Interviewer: The binder covers a mostly helical, largely nonpolar patch on a PTS EIIB type-3 domain-containing protein from Thermoactinomycetaceae.

The target sequence is MNHTIRLLVICSWGATSSVLCQKINEAASQKGMALTAKAVGVKDWREHLESADLVMIEPQISHLRNEIEPVAKAHRKPFAQVDPVAFATMNGDQLLKQAASLLSTPRSLHRTE

The starting minibinder, 65 residues long, is MSEAEKLEILKEIVRMVKKLAREPGLSPEEKEEFAREALLVFKEVIGVEQFPAYFRKYKELMAAN

Co-folded model of the target and the binder:
Amino acid sequence: MNHTIRLLVICSWGATSSVLCQKINEAASQKGMALTAKAVGVKDWREHLESADLVMIEPQISHLRNEIEPVAKAHRKPFAQVDPVAFATMNGDQLLKQAASLLSTPRSLHRTE
Amino acid sequence: MSEAEKLEILKEIVRMVKKLAREPGLSPEEKEEFAREALLVFKEVIGVEQFPAYFRKYKELMAAN
């Protein structure tokens, strides 16, 4: 039974992050990809980090990258900033591609298993 | 980034904001917040000095069709 990939999106707050995650989840559903995106605020991300398979931060909180990225890497979670253009245009397909690229990093992913 | 690329991104933002205006699950306040956040990120992408001209264009595009 395959595990659904859990993308954690760390955000400043609000409806924007929920719509962003909705667009990512819609793109995943359309491609038959077992991935779900969830938004959490800057106060709560530490407690959600362990359950995540990969982590992204929204462009508005890029100033927190130096705090967040080392912790994500210490837990061996792939990390990136949400592409700013994809964020500004709510492009779920582009964000799903970004997430998939992180998952296919050569260190831990193999196409054959 | 070229002027044509910046304008294309701006047009995509307008399209998204107009589409979200029709979404039944968002409050008027949430729709406004959406537009504001998208434009703030756009300002970061293109630079603060260029943003006022593009914001005027945004308003023109929002008022059109």

How do they meet?

Designer: Binder helix 1 lays I9, E12, I13 and M16 against target V85, T89, A88 and M90, respectively. Helix 2 adds nonpolar contacts through F34, A38 and V41, and hydrogen bonds through E37. All structures and outcomes here are computed, with no measurements behind them.

Interviewer: What do K19D and V45W do together?

Designer: Predicted affinity decreases sharply. K19 on helix 1 sits near the target's similarly charged K23, and V45 on helix 2 grazes target P84. The variant cannot be placed reliably. Aspartate should ease repulsion, so the bulky tryptophan is suspect, but neither substitution is isolated.

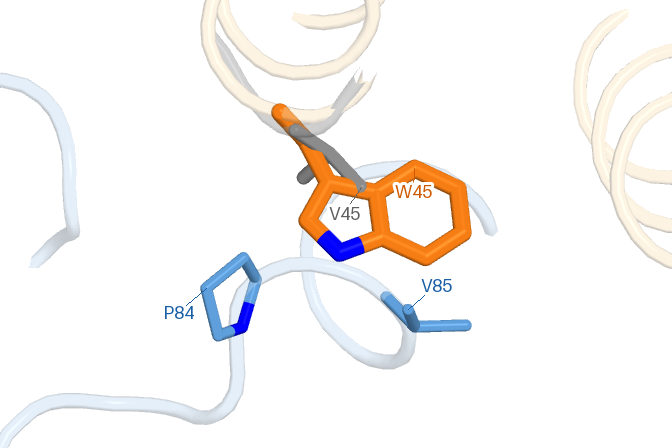
V45W beside target P84 and V85, with the old side chain gray, the new one orange and target residues blue. Here and below, any dashes link polar atoms that lie close in one sampled model; some don't hold up in repeat predictions, and the text doesn't count them.

Interviewer: And L20F, on helix 1?

Designer: It is expected to hurt. Leucine only brushes target V19, and with phenylalanine the binding geometry is uncertain. The rigid ring may fit this edge poorly.

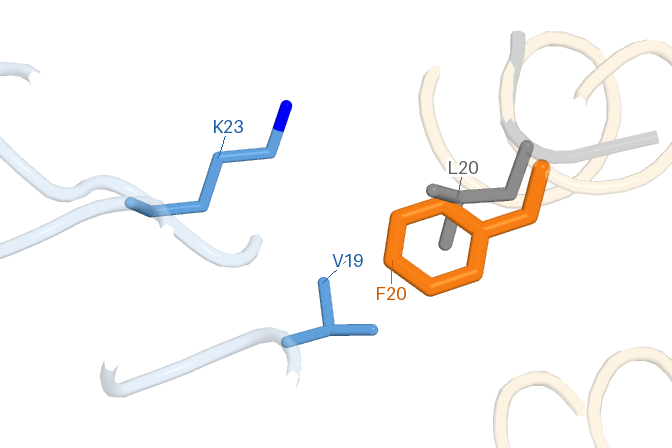
L20F, laid onto the earlier design's pose, near target V19 and K23.

Interviewer: How about I13R with K19E?

Designer: Predicted binding is much weaker, with no dependable arrangement. I13 rests against target A88, so arginine may put a long, charged chain into a snug nonpolar spot. That could outweigh any benefit of glutamate near target K23.

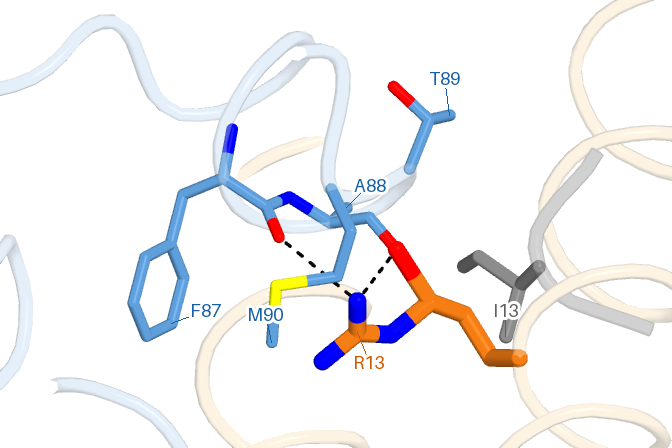
I13R with target F87, A88, T89 and M90.

Interviewer: What happens with F34K?

Designer: It is expected to reduce affinity greatly. The phenylalanine covers target T16, V19 and M90, while the lysine design finds no convincing fit. A flexible, charged chain probably cannot replace that broad nonpolar face.

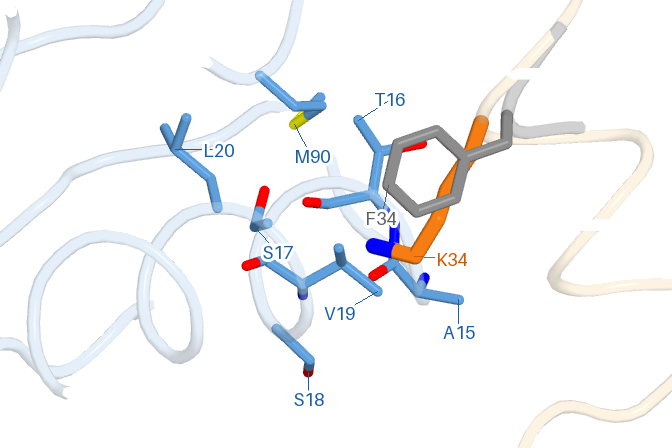
F34K, overlaid on the earlier design's pose, with target residues including T16, V19 and M90.

Interviewer: And M16Y?

Designer: Predicted affinity falls steeply. Methionine lies against target M90, and tyrosine leaves the docking unresolved. There may be too little room for a stiff ring.

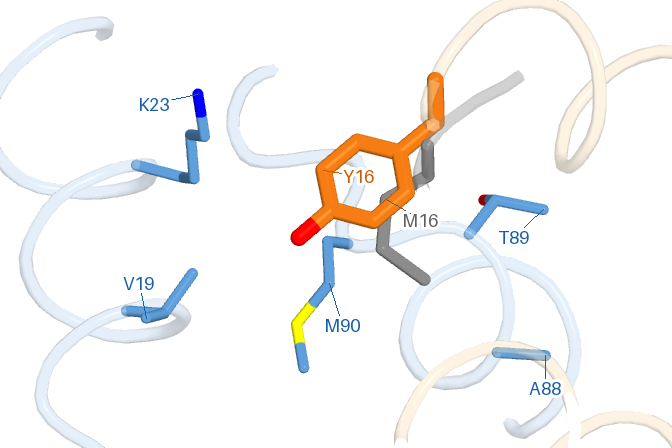
M16Y among target V19, K23, A88, T89 and M90.

Interviewer: On helix 2, what about E33T with E37I?

Designer: The pair is expected to hurt badly. E33 skims target W13 through T16, whereas E37 hydrogen-bonds to target T16 and Q60. The new contacts are uncertain, but isoleucine's side chain cannot make those bonds. Either substitution could contribute.

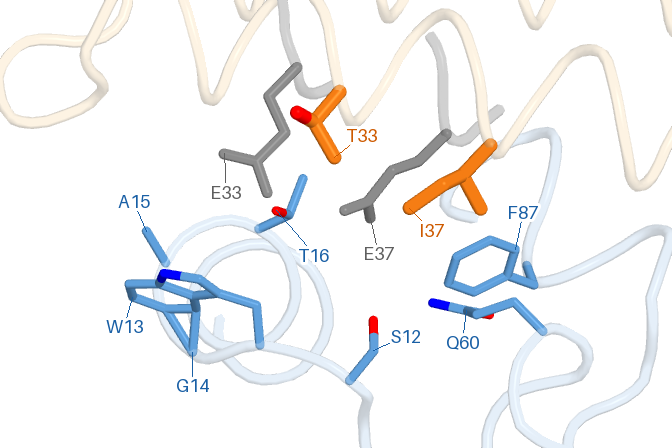
E33T and E37I near target residues including W13, T16 and Q60.

Interviewer: What does A38R do?

Designer: Predicted affinity is about unchanged. Alanine touches target A88; arginine also reaches target F87 and M90 and hydrogen-bonds to the F87 backbone. Meanwhile, binder E37 and V41 lose packing against target T16 and Q60, respectively, perhaps cancelling the gain. The start remains the best design so far.

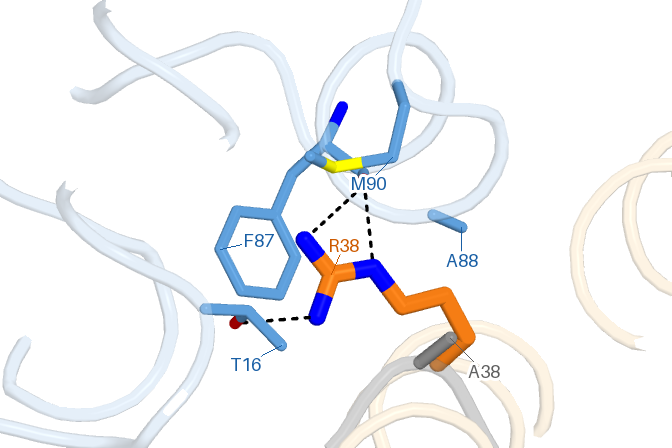
A38R with target T16, F87, A88 and M90.

Interviewer: And E37L alone?

Designer: Predicted binding is far weaker, and no trustworthy complex emerges. Leucine is close to glutamate in size but cannot hydrogen-bond to target T16 or Q60, which suggests that polarity matters here.

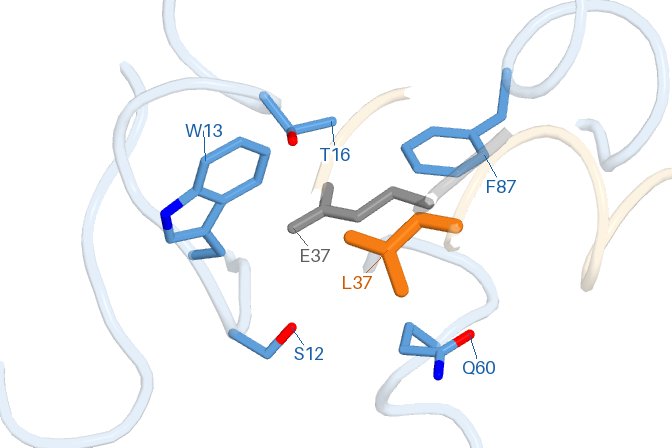
E37L facing target S12, W13, T16, Q60 and F87.

Interviewer: What about E33W?

Designer: Predicted affinity decreases. Glutamate makes only glancing contact around target W13, and the tryptophan design has no clear placement, so the contacts leave this unexplained.

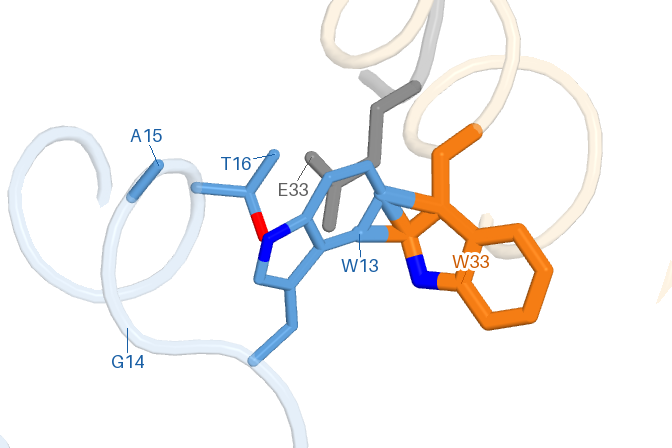
E33W beside target W13, G14, A15 and T16.

Interviewer: How does K19E with A38R fare?

Designer: Predicted affinity increases, making this the best design so far, and both substitutions carry forward. E19 replaces repulsion from target K23 with a salt bridge. R38 again bonds to the backbone of target F87, with the same packing gains and losses. Since A38R alone is neutral, the charge reversal probably supplies the benefit, at least alongside arginine. That also points to I13R as the liability in the earlier K19E design.

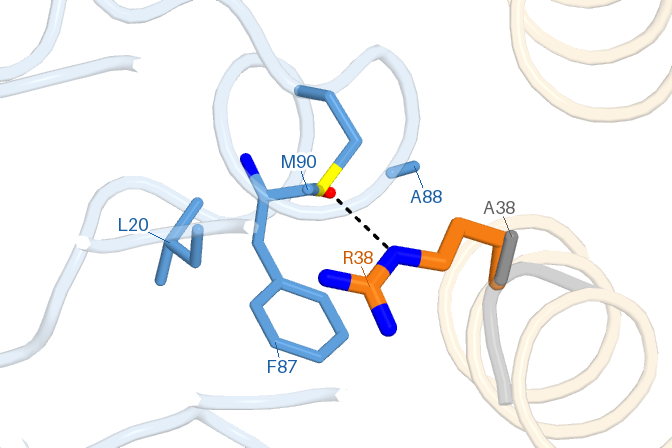
A38R with target L20, F87, A88 and M90.

Interviewer: From there, what does E33D do?

Designer: Predicted binding stays much the same, and the substitution is not kept. E33 now leans on target W13, which the shorter aspartate hardly reaches. That contact seems to contribute little.

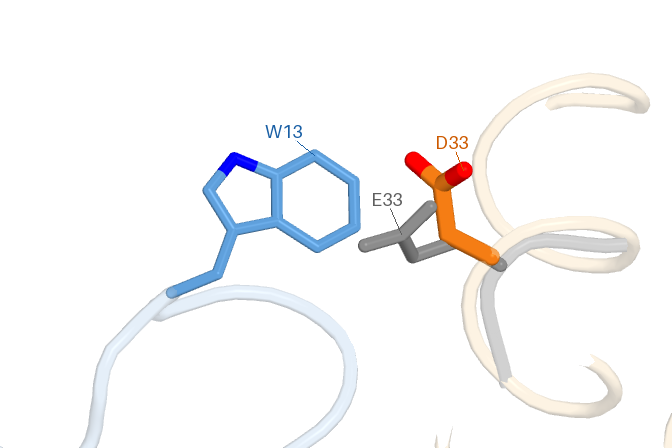
E33D next to target W13.

Interviewer: And I9L?

Designer: A large decrease in affinity is predicted. Isoleucine sits against target V85, but with leucine the binder's position is uncertain. The two are isomers, so the location of the branch may matter, though the contacts do not show why.

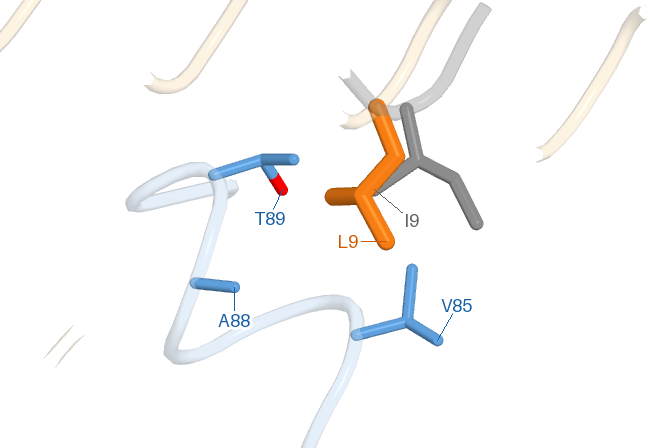
I9L near target V85, A88 and T89.

Interviewer: What about V41F?

Designer: It is expected to reduce affinity severely. Valine nestles against target P84 and F87, and the phenylalanine design cannot be docked with confidence. The ring probably overfills that space.

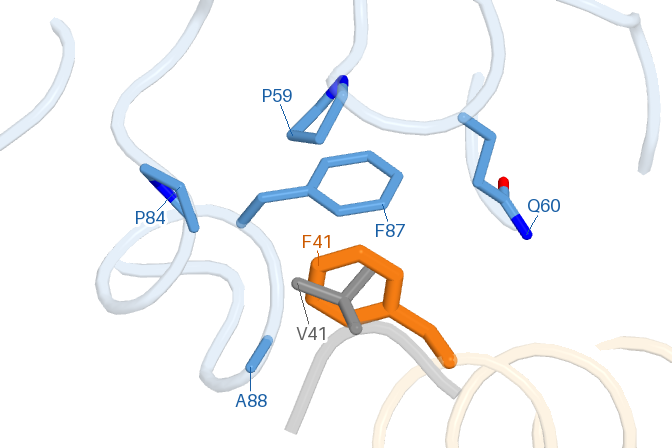
V41F among target P59, Q60, P84, F87 and A88.

Interviewer: And I9A together with E37Q?

Designer: Predicted binding is weaker. Alanine keeps only faint contact with target V85 and T89. Q37 retains glutamate's hydrogen bond to target T16 and adds one to Q60, while binder M1 and V45 gain contacts with target V85 and P84, respectively. Lost isoleucine packing may outweigh these gains, but the two effects cannot be separated.

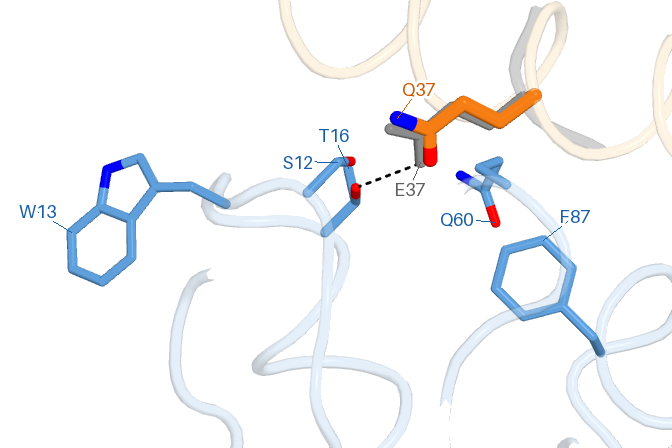
E37Q with target S12, W13, T16, Q60 and F87.

Interviewer: What does R38K do?

Designer: It is expected to hurt. Lysine keeps the backbone bond and the contacts with target F87, A88 and M90, so those do not explain it. Binder E37 regains packing against target T16 but also comes near target E58, and that repulsion may contribute.

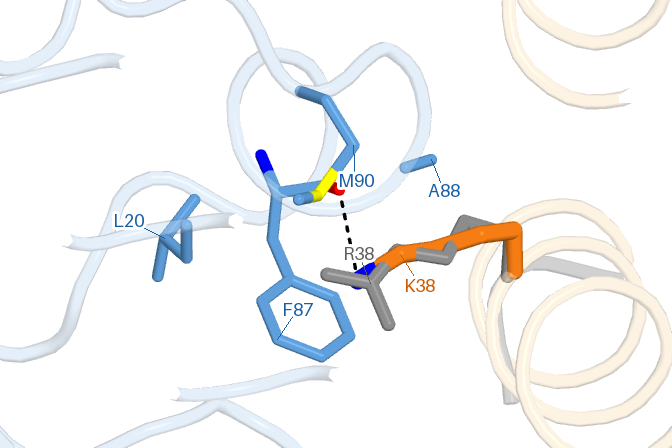
R38K beside target L20, F87, A88 and M90.

Interviewer: How about V45I?

Designer: It is expected to enhance affinity, and it joins the best design so far. Valine here touches target V85, while isoleucine spans both P84 and V85. One extra carbon seems to fill the space better, even though binder R38 loses contact with target M90.

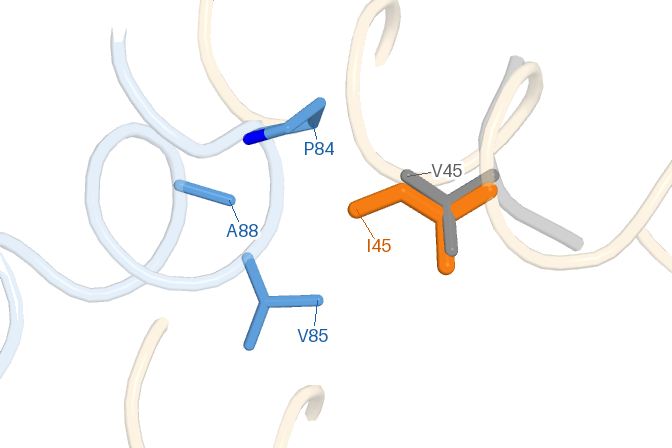
V45I with target P84, V85 and A88.

Interviewer: And M16A?

Designer: Predicted binding is much stronger, so it is kept. Alanine still contacts target M90, as methionine does. Binder L20 now meets target V19, and the salt bridge from E19 to target K23, absent in the preceding model, returns. A small side chain may let helix 1 settle closer, which also fits the predicted loss with tyrosine.

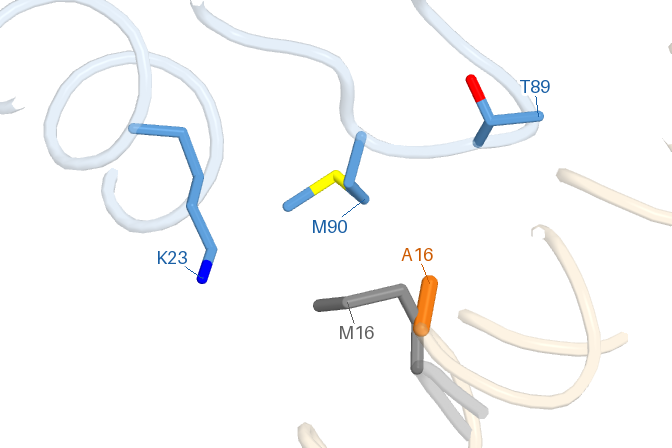
M16A near target K23, T89 and M90.

Interviewer: Which design is best overall?

Designer: The one carrying M16A, K19E, A38R and V45I. Its interface is modelled with confidence, and its predicted binding is far stronger than that of the start.

Its sequence is MSEAEKLEILKEIVRAVKELAREPGLSPEEKEEFARERLLVFKEIIGVEQFPAYFRKYKELMAAN

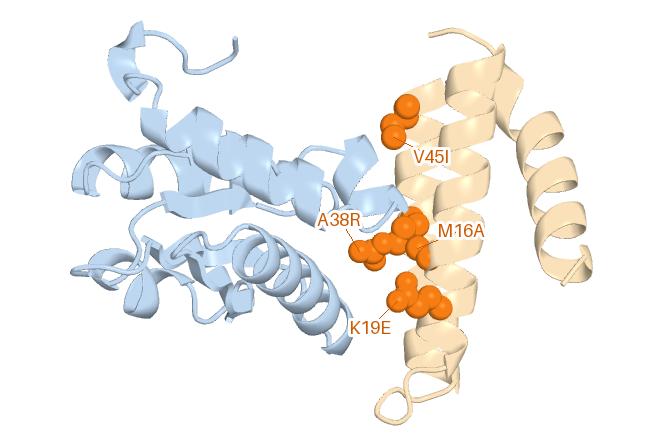
The final complex, with the target pale blue, the binder pale orange and side chains that differ from the start as orange spheres.

Interviewer: What does this target want from a binder?

Designer: The predictions favor closely fitted nonpolar side chains. On helix 1, that means isoleucines at 9 and 13 against target V85 and A88, a small alanine at 16 against target M90, and leucine at 20 against target V19. On helix 2, it means phenylalanine at 34 over target T16 and M90, with valine at 41 and isoleucine at 45 around target P84.

They also favor matched polar groups: glutamate at 19 opposite target K23, a hydrogen-bonding residue at 37 for target T16 or Q60, and arginine rather than lysine at 38 for the backbone of target F87. They disfavor aromatic rings at binder positions 16, 20, 33 and 41, lysine at 34, leucine at 9 and a nonpolar side chain at 37. Arginine at 13 and tryptophan at 45 are probably worth avoiding too, though each appears only alongside another substitution.